Biochemist: The target is Protein yippee-like, from Mesangiospermae.

Target sequence: MDRLVNKPDLLSFYIASKIPVSESTRQELLEIDRISYRLRREIELLEKFDCVRCKNCQTVIGKRSEMLVMSTEGPLGAYVNPRGYVHEIMTLYRANGLALIGPPNKEYSWFPGYAWTITDCATCETQMGWLFTTTNRKLKPRSFWGIRCSQVADDMQ

Starting binder: GMSKKQKKKLEYFKIYIGLVYPEKQIRKRAEKNGLSEKQVEELILAPILQALKPIKEILEENQ

Structural biologist: Every structure here is computed, and every statement about binding rests on a prediction for the interface, not on a measurement.

Biochemist: The first round edits the binder's second helix with Ala46Gly and Leu59Tyr. What happens?

Structural biologist: Predicted binding is far weaker, and the binder finds no reliable placement. Ala46 sits against target Ser65, and Leu59 against target Ser36, Leu39 and Arg40. Glycine may loosen the helix and tyrosine may crowd its site, but the effects can't be separated. The starting design remains the baseline.

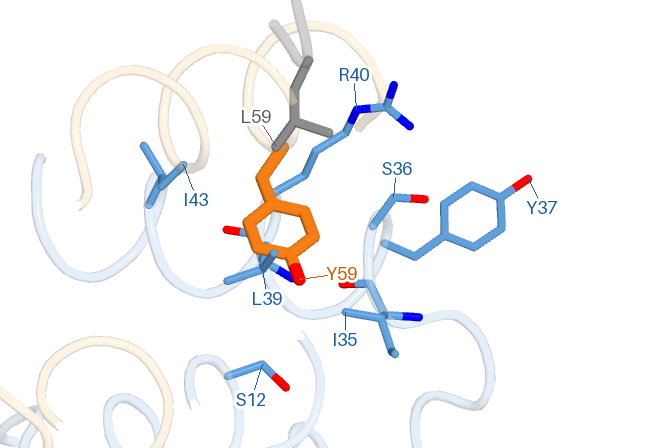
Leu59Tyr laid onto the earlier pose near target Ser36, Leu39 and Arg40, with the old side chain gray, the new one orange and target residues blue. Only one of the repeated predictions is pictured each time, with dashes for its possible hydrogen bonds; the text counts only contacts that most of the models share.

Biochemist: What about Leu35Trp, in the loop between the binder's helices?

Structural biologist: It is expected to enhance affinity greatly, and it enters the baseline. Leucine only grazes target Leu76, whereas tryptophan lies against target Val69 and Gly74 and hydrogen-bonds to the backbone of Thr72. A broad ring with an NH donor plausibly suits this target loop. The pose also shifts: binder Tyr12 and Phe13 gain contacts with target Ile35 and Leu10, respectively, and binder Gln39 trades its hydrogen bond to target Glu88 for one to the Glu73 backbone.

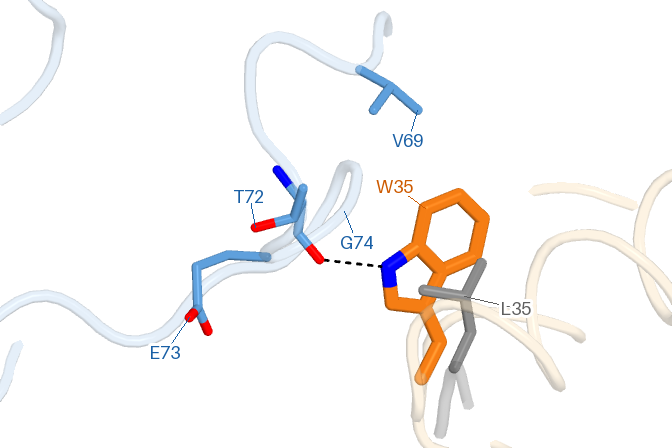
Leu35Trp with target Val69, Thr72, Glu73 and Gly74, the old binder laid onto the new pose.

Biochemist: Next come Lys9Ala, Ile15Ser and Leu52Lys together.

Structural biologist: They are predicted to be very damaging and are dropped. Serine loses Ile15's contact with target Leu11, and alanine loses Lys9's faint contacts. Lys52 forms a salt bridge with target Asp50 but leaves target Ile43. The lost hydrophobic contact may outweigh the new charge pair.

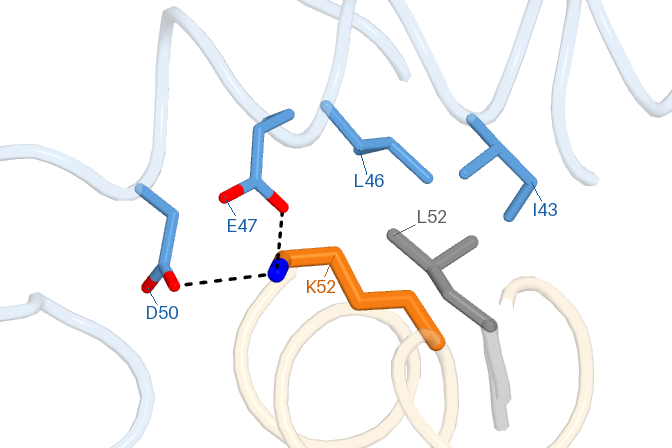
Leu52Lys with target Ile43, Leu46, Glu47 and Asp50.

Biochemist: And Lys38Pro with Leu52Gln?

Structural biologist: Affinity is expected to fall sharply, with no dependable pose, so the baseline stands. Lys38 hardly meets the target, but proline could disturb the binder's second helix. Glutamine puts a polar amide where Leu52 rests on target Ile43 and Leu46. Either could be responsible.

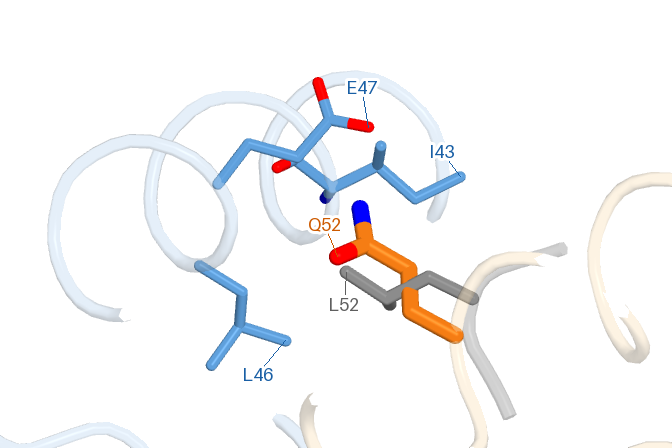
Leu52Gln laid onto the earlier pose beside target Ile43, Leu46 and Glu47.

Biochemist: How do Tyr12Leu, Leu43Phe and Leu45Glu fare?

Structural biologist: Predicted binding is much weaker, and the set is discarded without a settled pose. In the baseline, Tyr12 covers target Leu11, Ile35 and Leu39, while Leu43 meets target Val69 and Pro75. Leu45 nestles among target Lys18, Pro20 and Phe49, where burying a carboxylate could be costly, though the other edits may contribute.

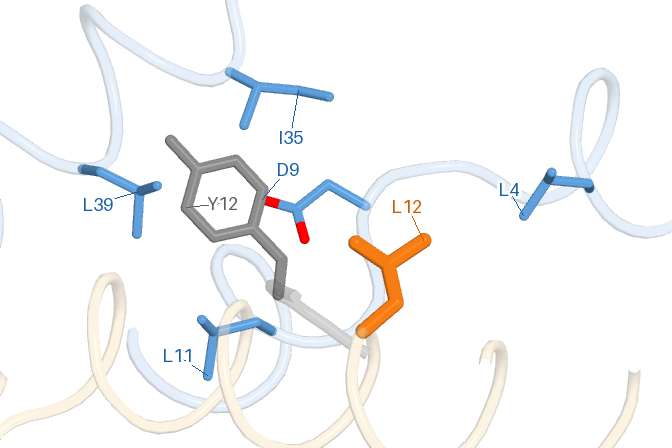
Tyr12Leu laid onto the earlier pose near target Leu11, Ile35 and Leu39.

Biochemist: Then Glu23Lys and Ile55Asn, one in each helix?

Structural biologist: That pair is expected to reduce affinity severely and isn't kept. Glu23 hydrogen-bonds to target Tyr14 and forms a salt bridge with target Lys18, which a lysine would probably repel. Asparagine also takes away Ile55's hydrophobic surface against target Leu11 and Leu39. The variant's own placement is uncertain.

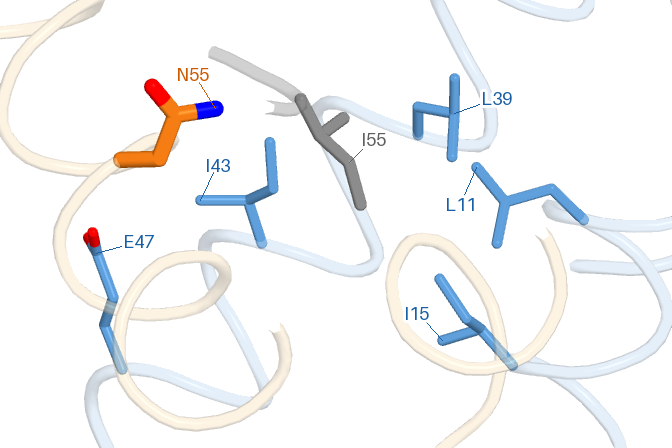
Ile55Asn laid onto the earlier pose near target Leu11, Leu39 and Ile43.

Biochemist: What do Glu42Arg, Leu45Lys and Leu52Val do?

Structural biologist: The prediction is far weaker binding with no trustworthy pose, so none is carried forward. Glu42 pairs with target Arg64, and Leu45 lies beside target Lys18, so both replacements could bring positive charges together. Valine may also be too short to fill Leu52's place.

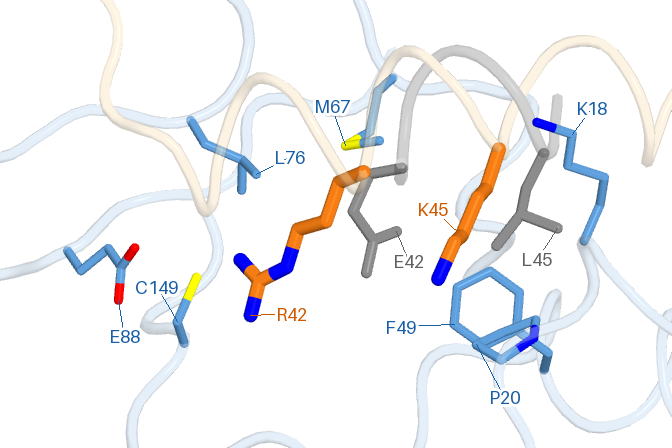
Leu45Lys and Glu42Arg with target Lys18, Pro20, Phe49, Met67 and Leu76.

Biochemist: And Lys38Arg alone?

Structural biologist: It is predicted to be tolerated, with no real change, and the baseline keeps lysine. Where lysine brushes target Leu76, arginine forms a salt bridge with target Glu88, while binder Tyr12 loses touch with target Ile35. An added salt bridge need not bring a net gain.

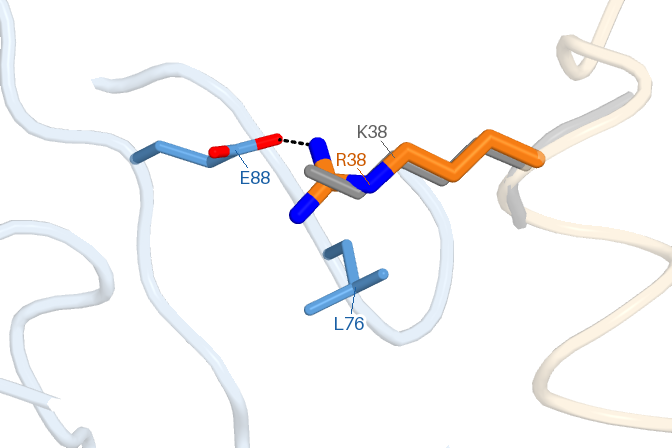
Lys38Arg with target Leu76 and Glu88.

Biochemist: The next round combines Tyr16Phe, Gln39Asn and Ile48Phe.

Structural biologist: Predicted binding is weaker, so they are set aside. Phe16 keeps tyrosine's contacts with target Leu10, Leu11 and Tyr14. The shorter Asn39 still bonds to the backbone of target Leu76, but no longer to that of Glu73. Phe48 stays on target Tyr14 and Lys18 while exchanging Ile15 for Ile19 and Leu46. The missing bond or the bulkier ring might explain the decline.

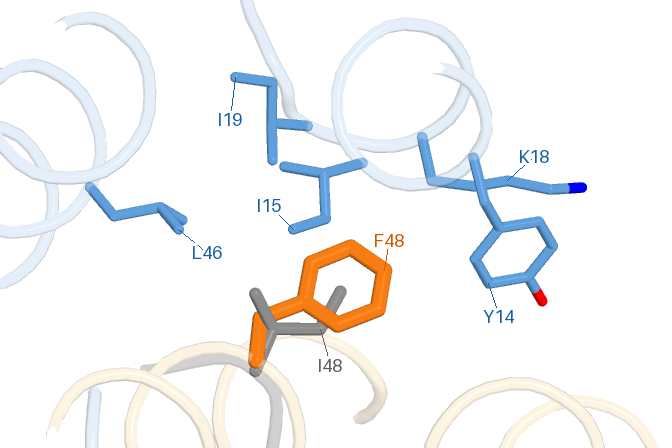
Ile48Phe with target Tyr14, Ile15, Lys18, Ile19 and Leu46.

Biochemist: What follows from Phe13Glu, Tyr16Ile and Leu52Glu?

Structural biologist: A large predicted loss of affinity, which leaves the baseline as it is. Glu13 moves from target Leu10 to Lys7, and Ile16 loses target Tyr14. Glu52 still touches target Ile43 and Leu46, but its charge sits near the target's Glu47 and Asp50, probably causing repulsion. Binder Trp35 also slips off target Val69 and Gly74.

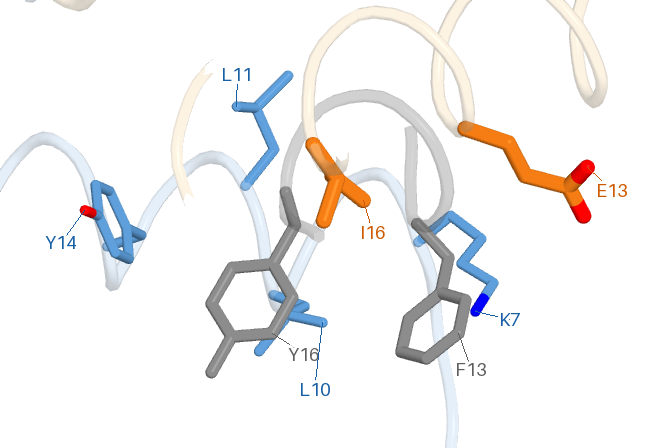
Tyr16Ile and Phe13Glu with target Lys7, Leu10, Leu11 and Tyr14.

Biochemist: Suppose Glu23Lys is paired with Gln63Met, at the binder's C-terminus.

Structural biologist: This is predicted to be highly damaging, gives no clear pose and is dropped. Gln63 only skims target Arg40, so reversing the charge opposite target Lys18 is the likelier cause, although it isn't tested alone.

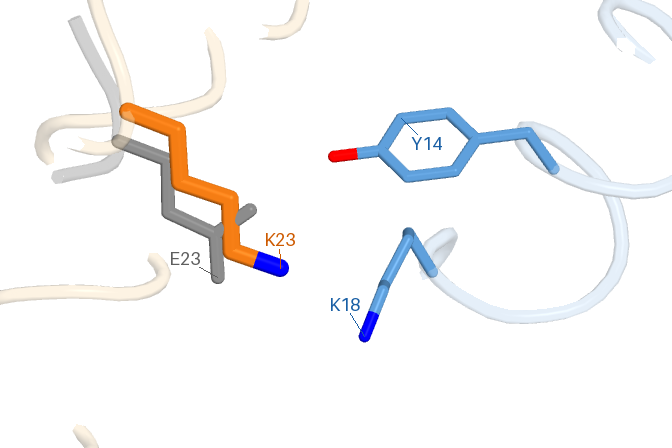
Glu23Lys with target Tyr14 and Lys18.

Biochemist: How about Arg29Glu, Asn33Lys and Leu52Glu?

Structural biologist: Binding is expected to be much weaker, the placement is unreliable, and the baseline holds. Arg29 and Asn33 make only glancing contact with target Val69 and Thr72, respectively. Suspicion therefore falls on putting a carboxylate near the target's Glu47 and Asp50 again, but the first-helix edits could matter too.

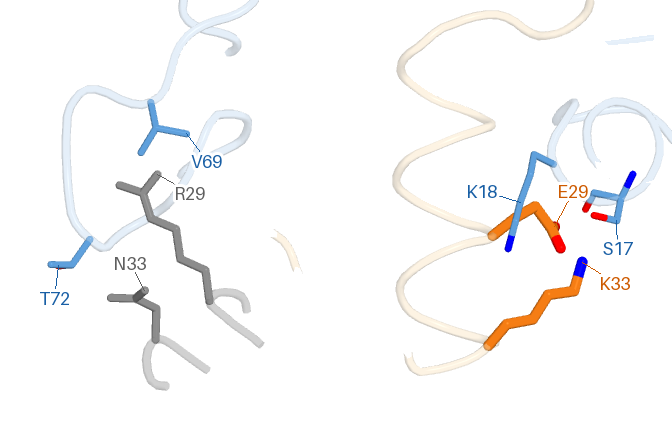
Asn33Lys and Arg29Glu laid onto the earlier pose, with target Ser17, Lys18, Val69 and Thr72.

Biochemist: And Phe13Ile, Ile48Thr and Leu49Gln?

Structural biologist: Predicted affinity drops steeply, no convincing pose emerges, and none is kept. Phe13 touches target Leu10; Ile48 fits against target Tyr14, Ile15 and Lys18; and Leu49 spans target Leu46, Asp50, Arg64 and Ser65. Making the latter two binder positions polar probably erodes the middle of the interface.

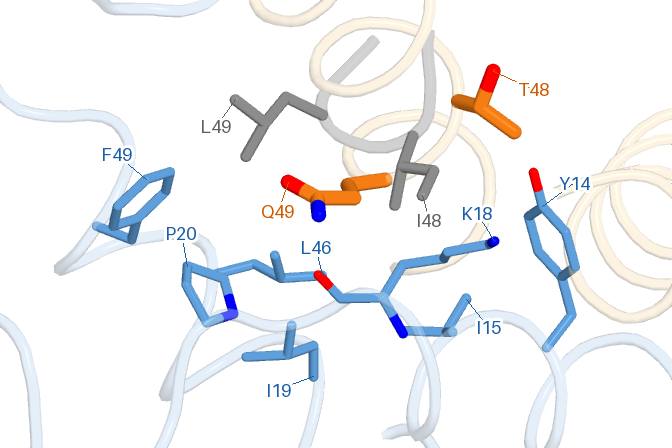
Leu49Gln and Ile48Thr laid onto the earlier pose near target Tyr14, Ile15, Lys18 and Leu46.

Biochemist: Now Glu23Asp with Ile48Ser.

Structural biologist: These are expected to reduce affinity greatly and are left out. With the pose unresolved, I can only infer why. Aspartate keeps the charge but may not reach target Tyr14 and Lys18, and serine offers those same residues little of isoleucine's nonpolar bulk.

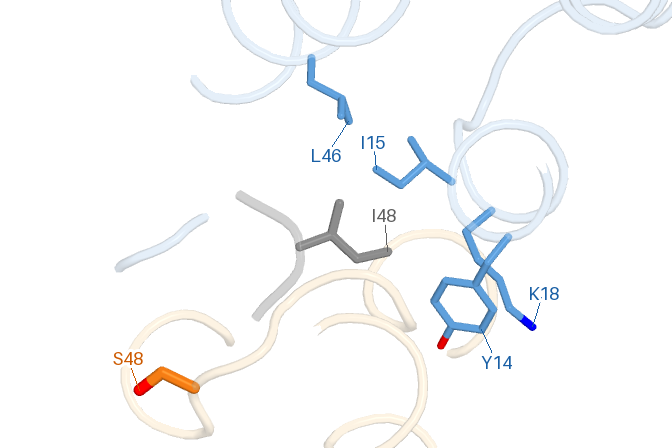
Ile48Ser laid onto the earlier pose with target Tyr14, Ile15, Lys18 and Leu46.

Biochemist: What does Tyr12Phe do by itself?

Structural biologist: Predicted binding is essentially unchanged, and tyrosine stays in the baseline. Phenylalanine retains target Leu11 and Leu39 while losing Ile35. That suggests the hydroxyl adds little on this hydrophobic patch.

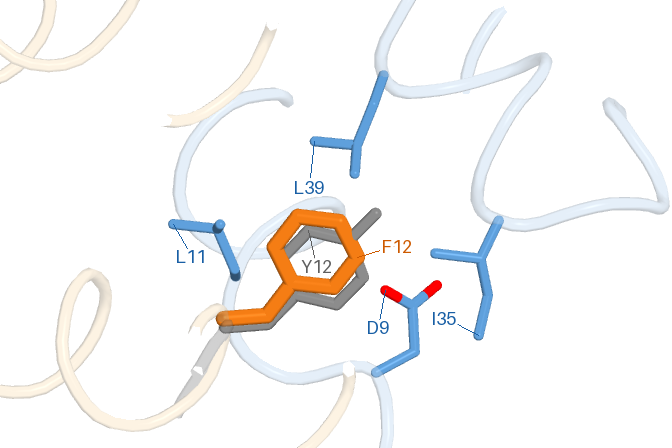
Tyr12Phe with target Asp9, Leu11, Ile35 and Leu39.

Biochemist: Then there are Lys9Asn, Ala46Val and Leu49Tyr.

Structural biologist: Together they are predicted to be advantageous, and all join the baseline. Asn9 rests on target Pro8, where lysine had only faint contacts elsewhere. Val46 touches target Met67 instead of Ser65. Tyr49 keeps leucine's partners, target Leu46, Asp50, Arg64 and Ser65, and a ring with a polar tip may suit that mixed surface. No single edit can take the credit.

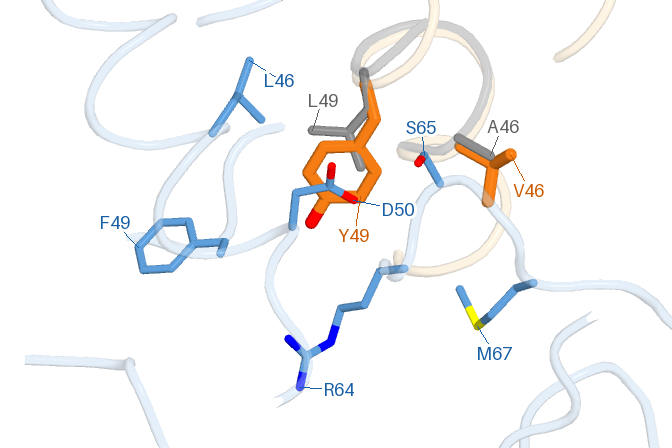
Leu49Tyr and Ala46Val with target Leu46, Asp50, Arg64, Ser65 and Met67.

Biochemist: What about Gln50Trp and Lys56Arg?

Structural biologist: Predicted binding is stronger, and both are carried forward. Trp50 preserves glutamine's hydrogen bond to the backbone of target Ser65 and also leans against that residue. Arg56 keeps lysine's contact with target Ile43 and its salt bridge to Glu47. Adding surface while preserving polar partners may be what helps, though the individual shares are unknown.

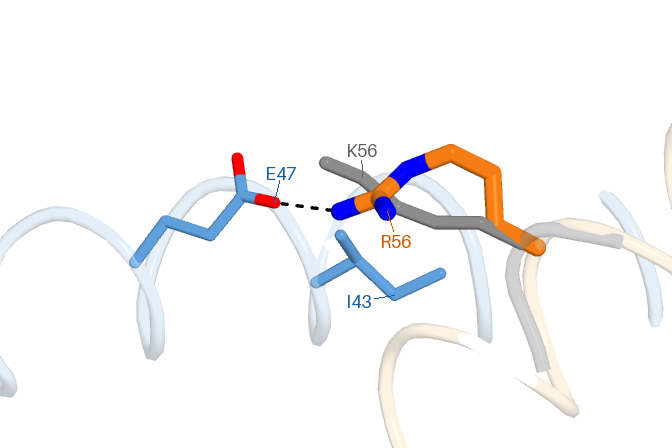
Lys56Arg with target Ile43 and Glu47.

Biochemist: And Leu52Trp?

Structural biologist: It is expected to reduce affinity, so leucine stays. Tryptophan keeps target Ile43 but trades the hydrophobic Leu46 for the charged Glu47. Because this edit comes alone, it suggests that shape matters here as well as hydrophobicity.

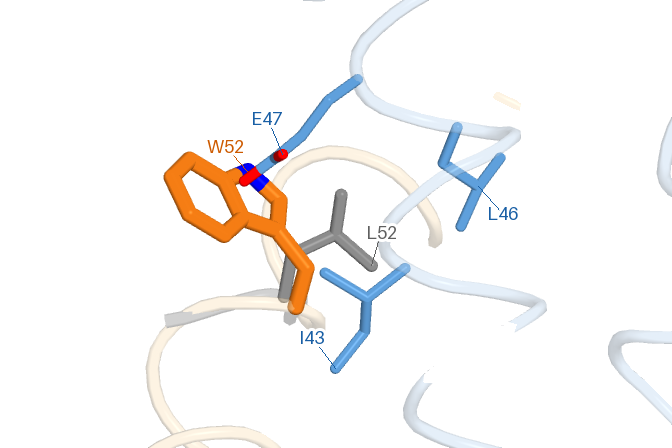
Leu52Trp with target Ile43, Leu46 and Glu47.

Biochemist: Which design comes out best overall?

Structural biologist: The one carrying Lys9Asn, Leu35Trp, Ala46Val, Leu49Tyr, Gln50Trp and Lys56Arg. Its predicted binding is far stronger than the starting design's, and its interface is modelled with confidence.

Final binder: GMSKKQKKNLEYFKIYIGLVYPEKQIRKRAEKNGWSEKQVEELILVPIYWALKPIREILEENQ

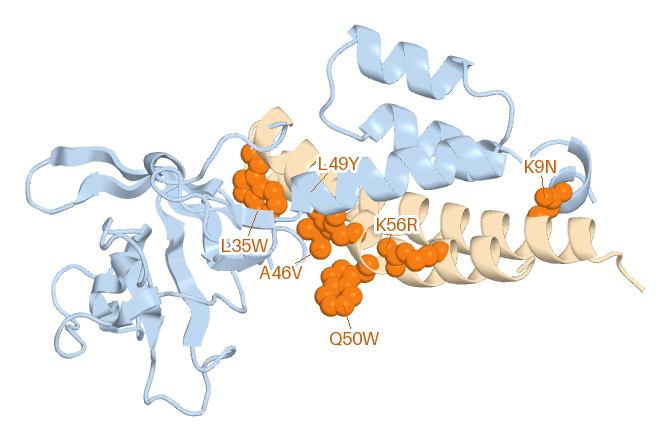
The whole final complex, with the target pale blue, the binder pale orange and side chains that differ from the start as orange spheres.

Biochemist: So what does this target want from a binder?

Structural biologist: The predictions favor a continuous hydrophobic face against the target's helices. Binder position 12 takes tyrosine or phenylalanine against target Leu11 and Leu39, with Tyr16 nearby on target Leu10, Leu11 and Tyr14. Binder Leu45, Ile48, Leu52, Ile55 and Leu59 extend that face, and leucine at 52 outranks every alternative tried. The clearest single gain is binder Trp35, which supplies both a ring and a hydrogen bond to the target loop from Val69 to Gly74. Binder Val46, Tyr49 and Trp50 around target Ser65 are favored too, on evidence from combined edits.

Around that face, the predictions favor complementary charges: binder Glu23 opposite target Lys18, Glu42 opposite target Arg64, and a basic side chain at 56 opposite target Glu47. Binder position 38 accepts lysine or arginine. Mostly from grouped edits, they argue against reversing the binder's acidic charges, putting polar side chains at 45, 48, 52 or 55, and placing glycine or proline in the second helix.